# Side-chain swaps in a minibinder against a Bacteroidaceae four-helix bundle protein

The target is a four-helix bundle protein from Bacteroidaceae.

Target sequence: MGKAEDRPVYQCMYRLLMLILDARDKFPKNYRYEFGTELMMSALRCCELIRYANSSLPRRVEYLNEFLVKFDTLKLLLRVCRDRKLINIQTTADIIEMVTSVEKQILGWRNFTASQEKTASVKPEP

Starting binder sequence: MTEEEREELKRERRKLVRRYRRRVKAGAPKGSIRRSRLRLALVKYAIKEEDPDLAREAIEALES

In silico complex, binder last:
Amino acid sequence: MGKAEDRPVYQCMYRLLMLILDARDKFPKNYRYEFGTELMMSALRCCELIRYANSSLPRRVEYLNEFLVKFDTLKLLLRVCRDRKLINIQTTADIIEMVTSVEKQILGWRNFTASQEKTASVKPEP
Amino acid sequence: MTEEEREELKRERRKLVRRYRRRVKAGAPKGSIRRSRLRLALVKYAIKEEDPDLAREAIEALES
Repeated sequence: MGKAEDRPVYQCMYRLLMLILDARDKFPKNYRYEFGTELMMSALRCCELIRYANSSLPRRVEYLNEFLVKFDTLKLLLRVCRDRKLINIQTTADIIEMVTSVEKQILGWRNFTASQEKTASVKPEP
Repeated sequence: MTEEEREELKRERRKLVRRYRRRVKAGAPKGSIRRSRLRLALVKYAIKEEDPDLAREAIEALES
């Protein structure tokens, strides 16, 4: 089992976190702390879930499903960033490239993991 | 977003993809090409996420 940091999806998610932190530093003060903290913590939680999925094959699909739920929250916060003009169109495009890449890789990883699970036909004994 | 609006935005994106491909063939600067590619991807994302305002803004940015 390799390190999470060596997985392309983790590297992509970490770069997304860096883009988000750079954007937050430029928010007006009324968005930087409460909203900006929520945005940052949402992205950090996504990074953590990739690490959990990497470390536990038995729970990997569970963690990847949880990742997708938390990632939808992150996408909502990013939409708020755009709607409130906290990020310009080019920064939005840069961020969305990473968002799209991460989501695609997580879905592929979940599908691969699910197909990889070869369950012997052992029925529970009543 | 209505189905008609979605199809209209998809048509606009396809026109811009063709323009983008011509610019690549003509040897336009790599930085300009990268920005256009990312904005085209942003239009596709915005359509998928039912965000027509973002799609239109990204389209306008491609045309300016």

Every structure and every change in binding described here is computed, not measured.

## Trial 1: Arginine in place of Glu8

Arginine replaces Glu8, which sits in the binder's first helix without a stable target contact. The sequence containing this swap is predicted to bind more loosely, so the starting design remains the parent sequence.

Arg8 finds no partner either. Elsewhere, binder Arg35 and Arg39 let go of target Gln90, while binder Leu38 reaches target Ala93 and binder Lys48 pairs with target Glu103. The charge reversal presumably acts indirectly.

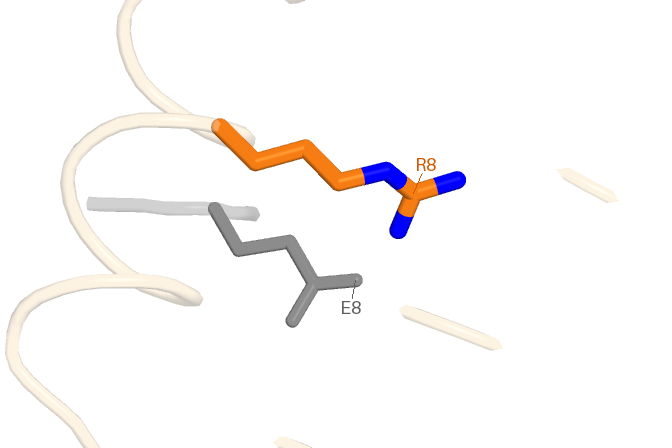
Arginine in place of Glu8, with the old side chain gray and the new one orange; target residues, blue in close-ups, are too distant to appear. In every panel, a dashed line is a polar contact in that particular model; the text goes by what most predictions agree on, which may be fewer bonds.

## Trial 2: Isoleucine in place of Glu49, arginine in place of Leu54

Binder Glu49, in the second helix, forms a salt bridge with target Lys75, and binder Leu54, in the third, rests against target Arg82. The variant with isoleucine and arginine here should bind far less tightly than the parent sequence, and is dropped.

No reliable binding pose emerges. Removing an acid and adding a base probably both suit this positively charged patch poorly, though their effects cannot be separated.

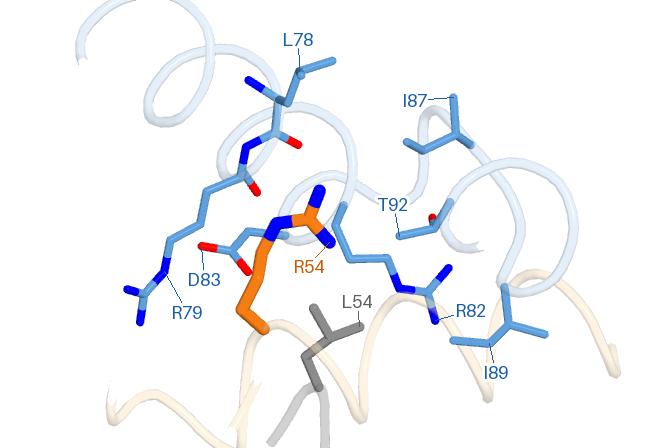
Arginine in place of Leu54, overlaid on the parent's pose near target Arg79, Arg82, Asp83 and Ile89.

## Trial 3: Glutamine in place of Glu50, alanine in place of Asp51

These swaps neutralize the loop between the binder's second and third helices, where Glu50 grazes target Arg79 and Asp51 forms a salt bridge with it. The predicted affinity trails far behind that of the parent sequence, which stays.

Gln50 has no lasting contact, Ala51 only brushes target Arg79, and binder Glu49 loses target Lys75. The lost charge pairing likely outweighs new packing between binder Ala58 and target Ile89.

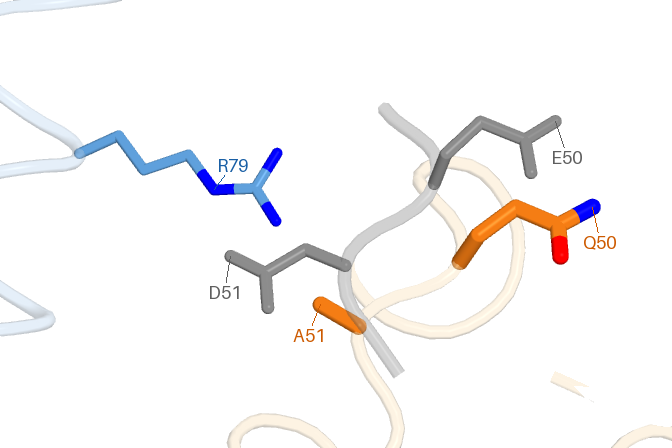
Glutamine in place of Glu50 and alanine in place of Asp51, with target Arg79.

## Trial 4: Threonine in place of Arg39, phenylalanine in place of Leu42

In the binder's second helix, Arg39 hydrogen-bonds to target Gln90, and Leu42 nestles among target Ile89, Thr92, Ala93 and Ile96. For binding, the swaps to threonine and phenylalanine are predicted to be very harmful, and neither is kept.

The variant cannot be placed with confidence. A phenyl ring may be too bulky for the leucine's niche, although shortening residue 39 could also contribute.

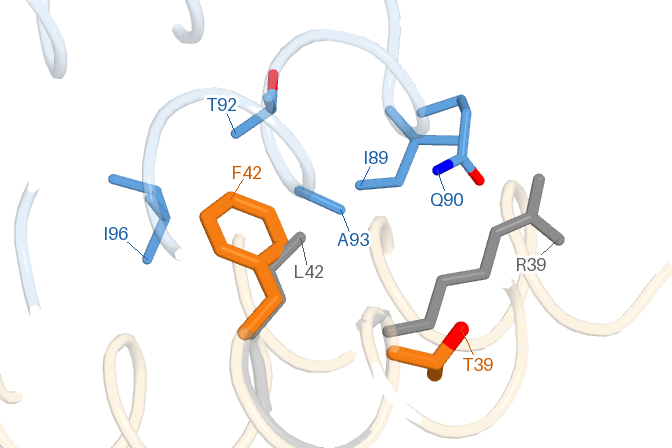
Threonine in place of Arg39 and phenylalanine in place of Leu42, overlaid on the parent's pose with target Ile89, Gln90, Thr92, Ala93 and Ile96.

## Trial 5: Tryptophan in place of Glu49

Binder Glu49, the partner of target Lys75, now changes alone, to tryptophan. As modelled, this variant engages the target far less strongly than the parent sequence does, so glutamate stays.

Its pose is uncertain. Tryptophan and the earlier isoleucine differ in shape but both lack a carboxylate, which suggests that the salt bridge matters.

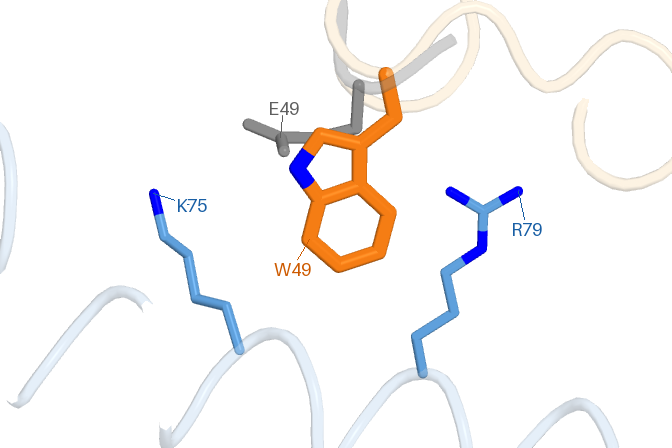
Tryptophan in place of Glu49, with target Lys75 and Arg79.

## Trial 6: Isoleucine in place of Val24 and Leu38

Val24, in the binder's first helix, has no regular target contact, whereas Leu38, in the second, lies against target Glu97. Once both become isoleucine, the binder is expected to be much weaker, and the parent sequence stands.

Ile38 only skims target Gln90 and Ala93, and binder Arg35 and Arg39 lose that glutamine. Branching nearer the backbone may cost leucine's reach, though an effect from position 24 is not excluded.

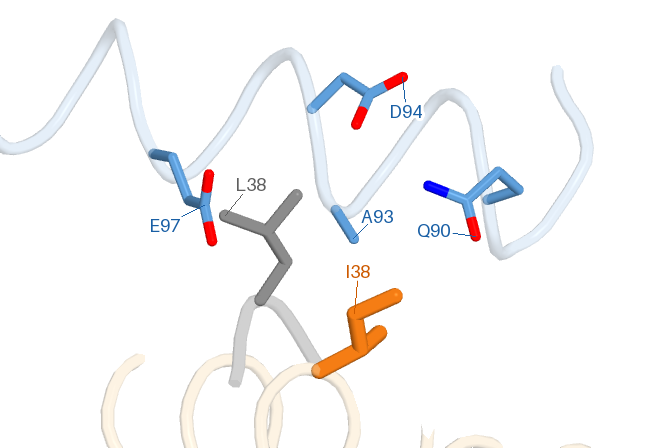
Isoleucine in place of Leu38, with target Gln90, Ala93, Asp94 and Glu97.

## Trial 7: Glycine in place of Ala41

This swap removes the methyl group of Ala41, which lies in the binder's second helix and makes no consistent target contact. The sequence containing glycine is predicted to bind more tightly and becomes the parent sequence.

Gly41 has no partner either, and glycine usually destabilizes helices. The contacts do not explain the gain.

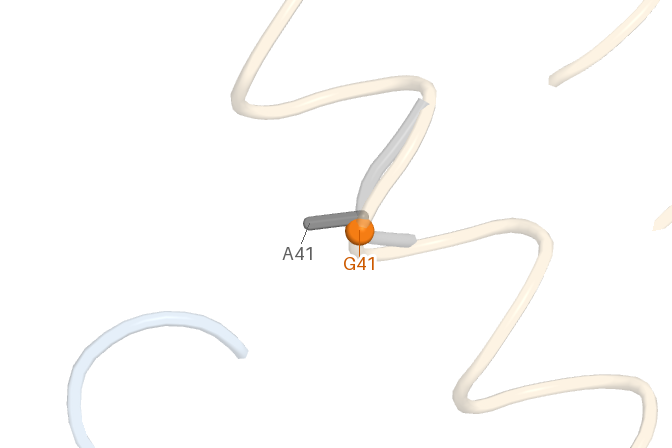
Glycine in place of Ala41, with no target residue near enough to draw.

## Trial 8: Serine in place of Glu49, alanine in place of Leu54

Small side chains replace binder Glu49, paired with target Lys75, and binder Leu54, lying against target Arg82. This variant should bind far less tightly than the parent sequence, and is set aside.

The binder docks differently, with its Ser49 grazing target Pro8 and its Ala54 against target Phe112. The original pair probably helps hold it at the usual site.

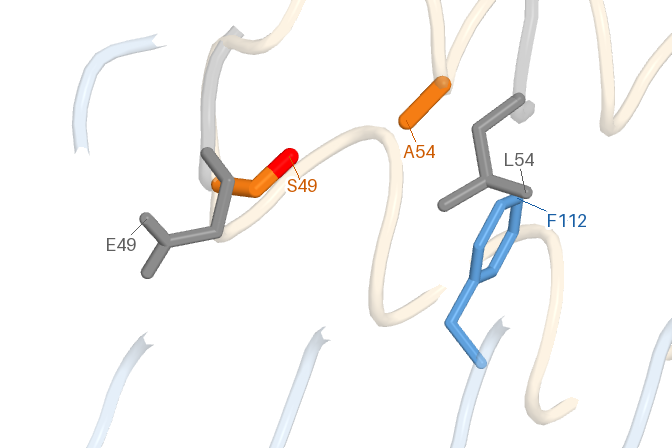
Serine in place of Glu49 and alanine in place of Leu54, with target Phe112 and the parent binder overlaid on the new pose.

## Trial 9: Leucine in place of Glu50

Leucine replaces the binder's loop residue Glu50, which only brushes target Arg79. The computed affinity falls far short of the parent sequence's, so the swap is discarded.

No dependable pose results, and so light a contact hardly explains the loss. The glutamate may offer longer-range attraction to the target's basic patch, or support the loop's shape.

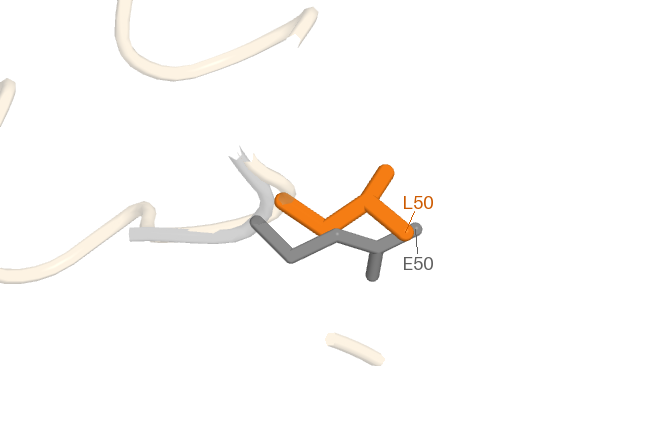
Leucine in place of Glu50, overlaid on the parent's pose, with no target residue within drawing range.

## Trial 10: Tyrosine in place of Leu38, histidine in place of Lys48, isoleucine in place of Glu57

In the current parent's second helix, Leu38 lies against target Glu97 and Lys48 pairs with target Glu103; in its third, Glu57 leans on target Ile89. Together the three swaps are predicted to harm binding severely, and none is retained.

The model settles on no convincing arrangement. Crowding by the tyrosine or loss of either charge could be responsible.

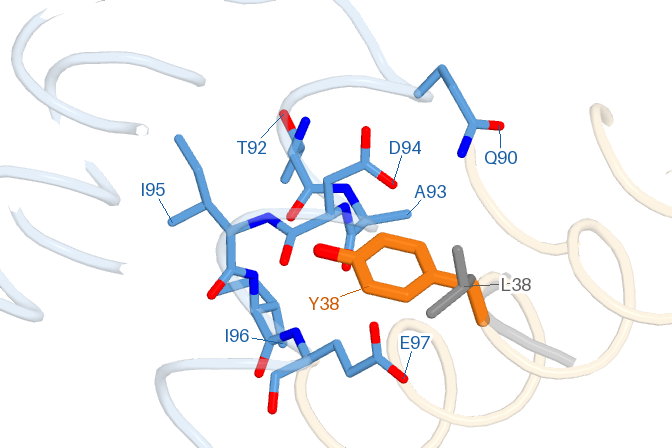
Tyrosine in place of Leu38, overlaid on the parent's pose near target Gln90, Ala93, Asp94 and Glu97.

## Trial 11: Glutamine in place of Arg35, alanine in place of Ser36

In the binder's second helix, Arg35 rests on target Gln90, while Ser36 has no stable partner. The glutamine and alanine variant is modelled to engage the target more strongly than the parent sequence, and takes its place.

Gln35 only grazes target Gln90, and binder Leu38 gains packing against target Ala93. Binder Arg39 loses its hydrogen bond to target Gln90, and binder Asp51 a salt bridge to target Arg82, so the contacts give no clear explanation. Alanine's preference for helices, or less repulsion within this arginine-rich stretch, may help.

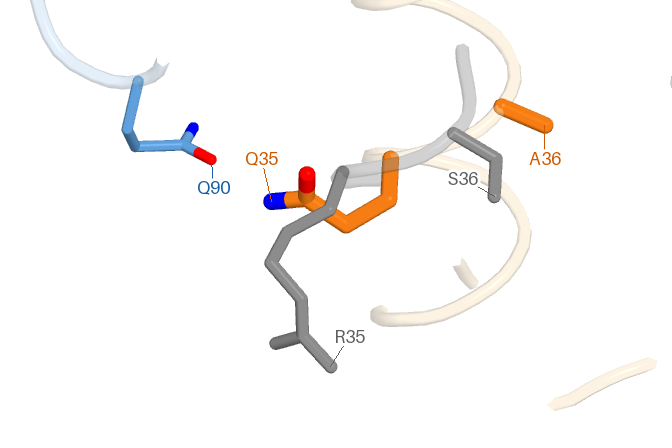
Glutamine in place of Arg35 and alanine in place of Ser36, with target Gln90.

## Trial 12: Serine in place of Thr2, aspartate in place of Glu50

Thr2, at the binder's amino terminus, makes no lasting target contact, and binder Glu50 skims target Arg79. Once serine and aspartate are introduced, the binder is predicted to become weaker, so neither goes forward.

Asp50 still skims that arginine. Binder Tyr45 gains target Val99, while binder Leu38 loses target Ala93. If position 50 is responsible, side-chain length may matter as well as charge.

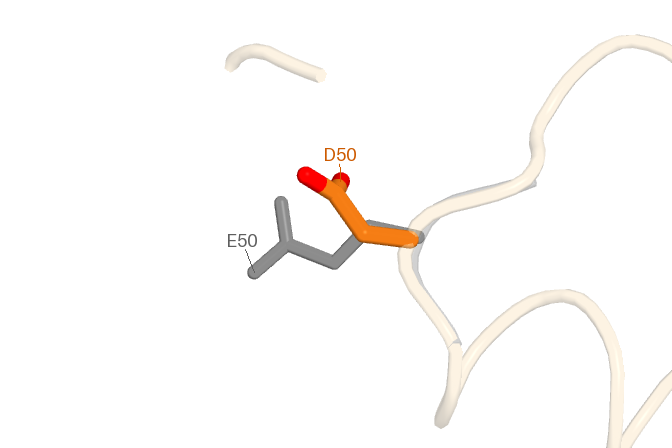
Aspartate in place of Glu50, with no target residue close enough to show.

## Trial 13: Tyrosine in place of Leu62

Tyrosine replaces Leu62, near the end of the binder's third helix, which sits against target Ile89 and Gln90. The sequence containing it is expected to bind more loosely, and the parent sequence is unchanged.

Tyr62 keeps no stable contact, and binder Leu38 again loses target Ala93. The larger ring may fit poorly and disturb neighboring packing.

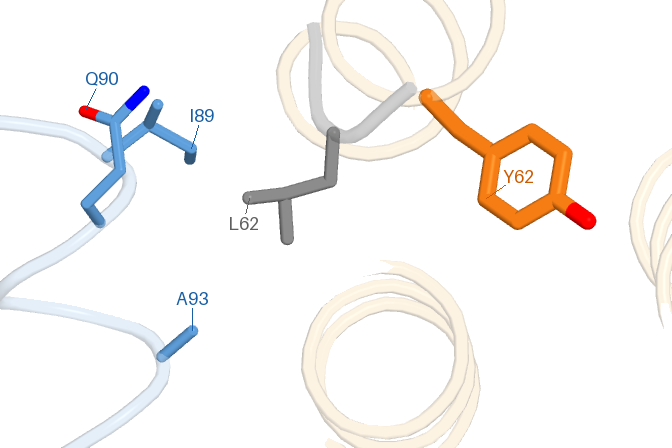
Tyrosine in place of Leu62, with target Ile89, Gln90 and Ala93.

## Trial 14: Serine in place of Arg34, tyrosine in place of Arg37

Arg34 and Arg37, in the binder's second helix, form salt bridges with target Asp94 and Glu97, respectively. The serine and tyrosine variant should bind far less tightly than the parent sequence, and is dropped.

There is no trustworthy pose to inspect. Neutral side chains probably leave the target's acidic patch without the countercharge it needs.

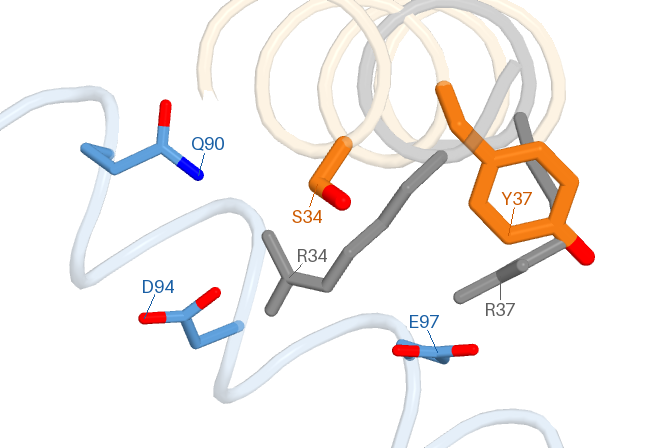
Serine in place of Arg34 and tyrosine in place of Arg37, with target Gln90, Asp94 and Glu97.

## Trial 15: Arginine in place of Gln35, tryptophan in place of Tyr45, glycine in place of Leu54

Binder Gln35 grazes target Gln90, and Tyr45, farther along the same helix, covers target Ile96. Binder Leu54 now lightly touches target Arg82, Ile89 and Thr92. The affinity predicted with all three swapped lags far behind that of the parent sequence, which is retained.

The docking is unresolved. Arg35 was compatible with earlier poses, so tryptophan's bulk or glycine's loosening of the third helix seems the likelier cause.

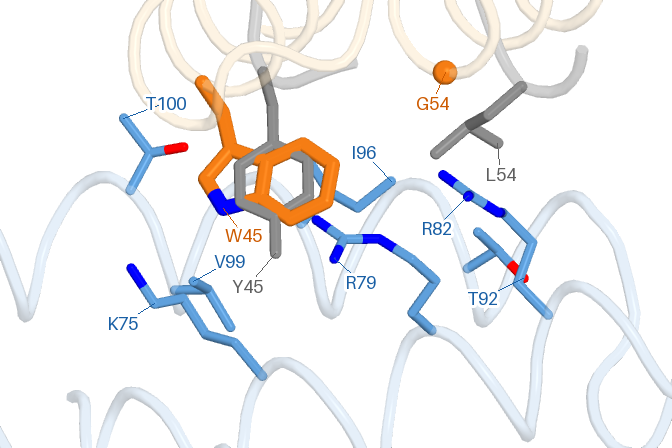
Tryptophan in place of Tyr45 and glycine in place of Leu54, near target Lys75, Arg82, Ile96 and Val99.

## Trial 16: Leucine in place of Tyr45, glycine in place of Leu54, isoleucine in place of Leu62

These swaps alter binder Tyr45 over target Ile96, binder Leu54 beside target Arg82, and binder Leu62 against target Ile89 and Gln90. For binding, the combination is computed to be very damaging, and it is not kept.

Again the pose is unreliable. Gly54 is shared with the previous trial and is a reasonable suspect, but both trials also remove the tyrosine.

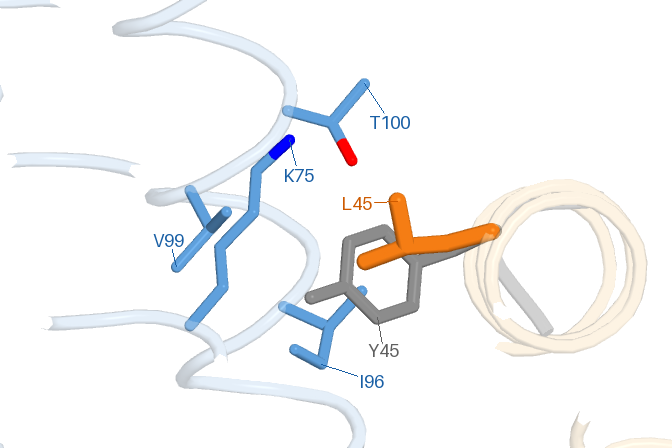
Leucine in place of Tyr45, overlaid on the parent's pose with target Lys75, Ile96, Val99 and Thr100.

## Trial 17: Arginine in place of Asp53, tyrosine in place of Ala61, serine in place of Leu62

In the binder's third helix, Asp53 has no settled partner, Ala61 meets target Ile89, and Leu62 meets target Ile89 and Gln90. The triple variant is predicted to engage the target more strongly than the parent sequence, and all three swaps are kept.

Arg53 forms a salt bridge with target Asp83, Tyr61 lies against target Ile89, and Ser62 makes no stable contact. Binder Leu38 gains target Asp94, and binder Tyr45 gains target Lys75 and Val99. Some contacts go, including binder Leu42 with target Ile96 and binder Glu57 with target Arg82. The new charge pair and broader aromatic surface plausibly help, but no swap is tested alone.

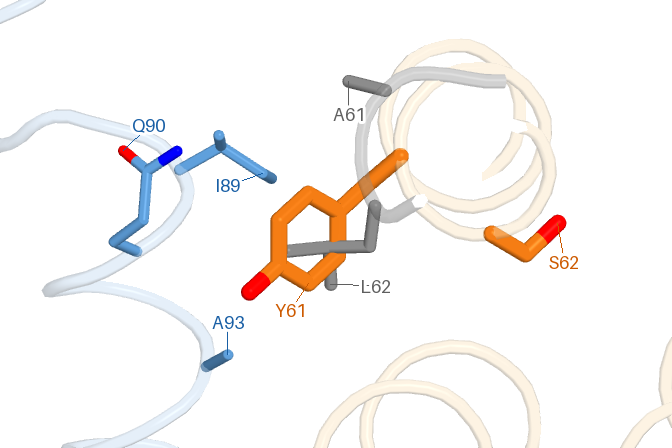
Tyrosine in place of Ala61 and serine in place of Leu62, with target Ile89, Gln90 and Ala93.

## The resulting design and what the target wants

The best design comes from trial 17 and carries Gln35, Ala36, Gly41, Arg53, Tyr61 and Ser62. It is predicted to bind far more tightly than the start, through a confidently modelled interface.

Final binder sequence: MTEEEREELKRERRKLVRRYRRRVKAGAPKGSIRQARLRLGLVKYAIKEEDPRLAREAIEYSES

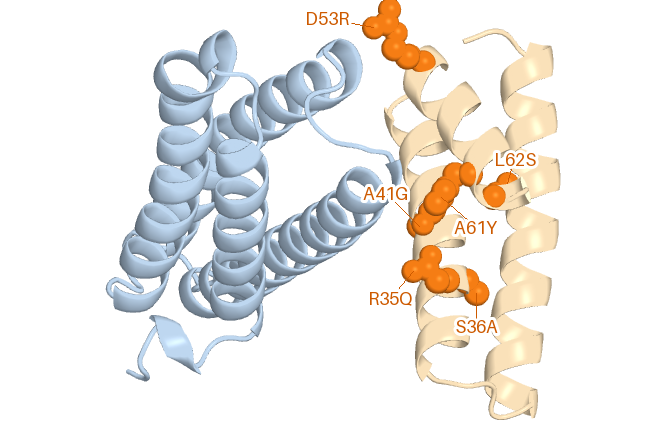
The whole final complex, with the target pale blue, the binder pale orange and side chains that differ from the start as orange spheres.

The predictions favor a nonpolar center surrounded by complementary charges, presented by the binder's second and third helices and their connecting loop. Positive binder side chains belong at 34, 37, 48 and 53, facing target Asp94, Glu97, Glu103 and Asp83, respectively. Acids belong at 49, facing target Lys75; at 51, facing target Arg79 and Arg82; and at 57, facing target Lys85. Single swaps support keeping binder Glu49 and Glu50, despite the latter's sparse contact, while the other charge assignments rest on contacts and combined swaps.

In the center, the predictions favor binder Leu38 against target Ala93, Asp94 and Glu97, binder Leu42 and Tyr61 against target Ile89, binder Tyr45 over target Ile96 and Val99, and binder Leu54 against target Arg82 and Ile96. They also favor binder Gly41, and Gln35 together with Ala36, for less evident reasons.

They disfavor neutralizing the binder's acids at 49 to 51 or its arginine pair at 34 and 37, and placing arginine at 8 or tyrosine at 62. Every combination that replaces binder Leu38, Leu42, Tyr45 or Leu54 is predicted to bind far more weakly, so even another hydrophobic side chain is a risk at those positions.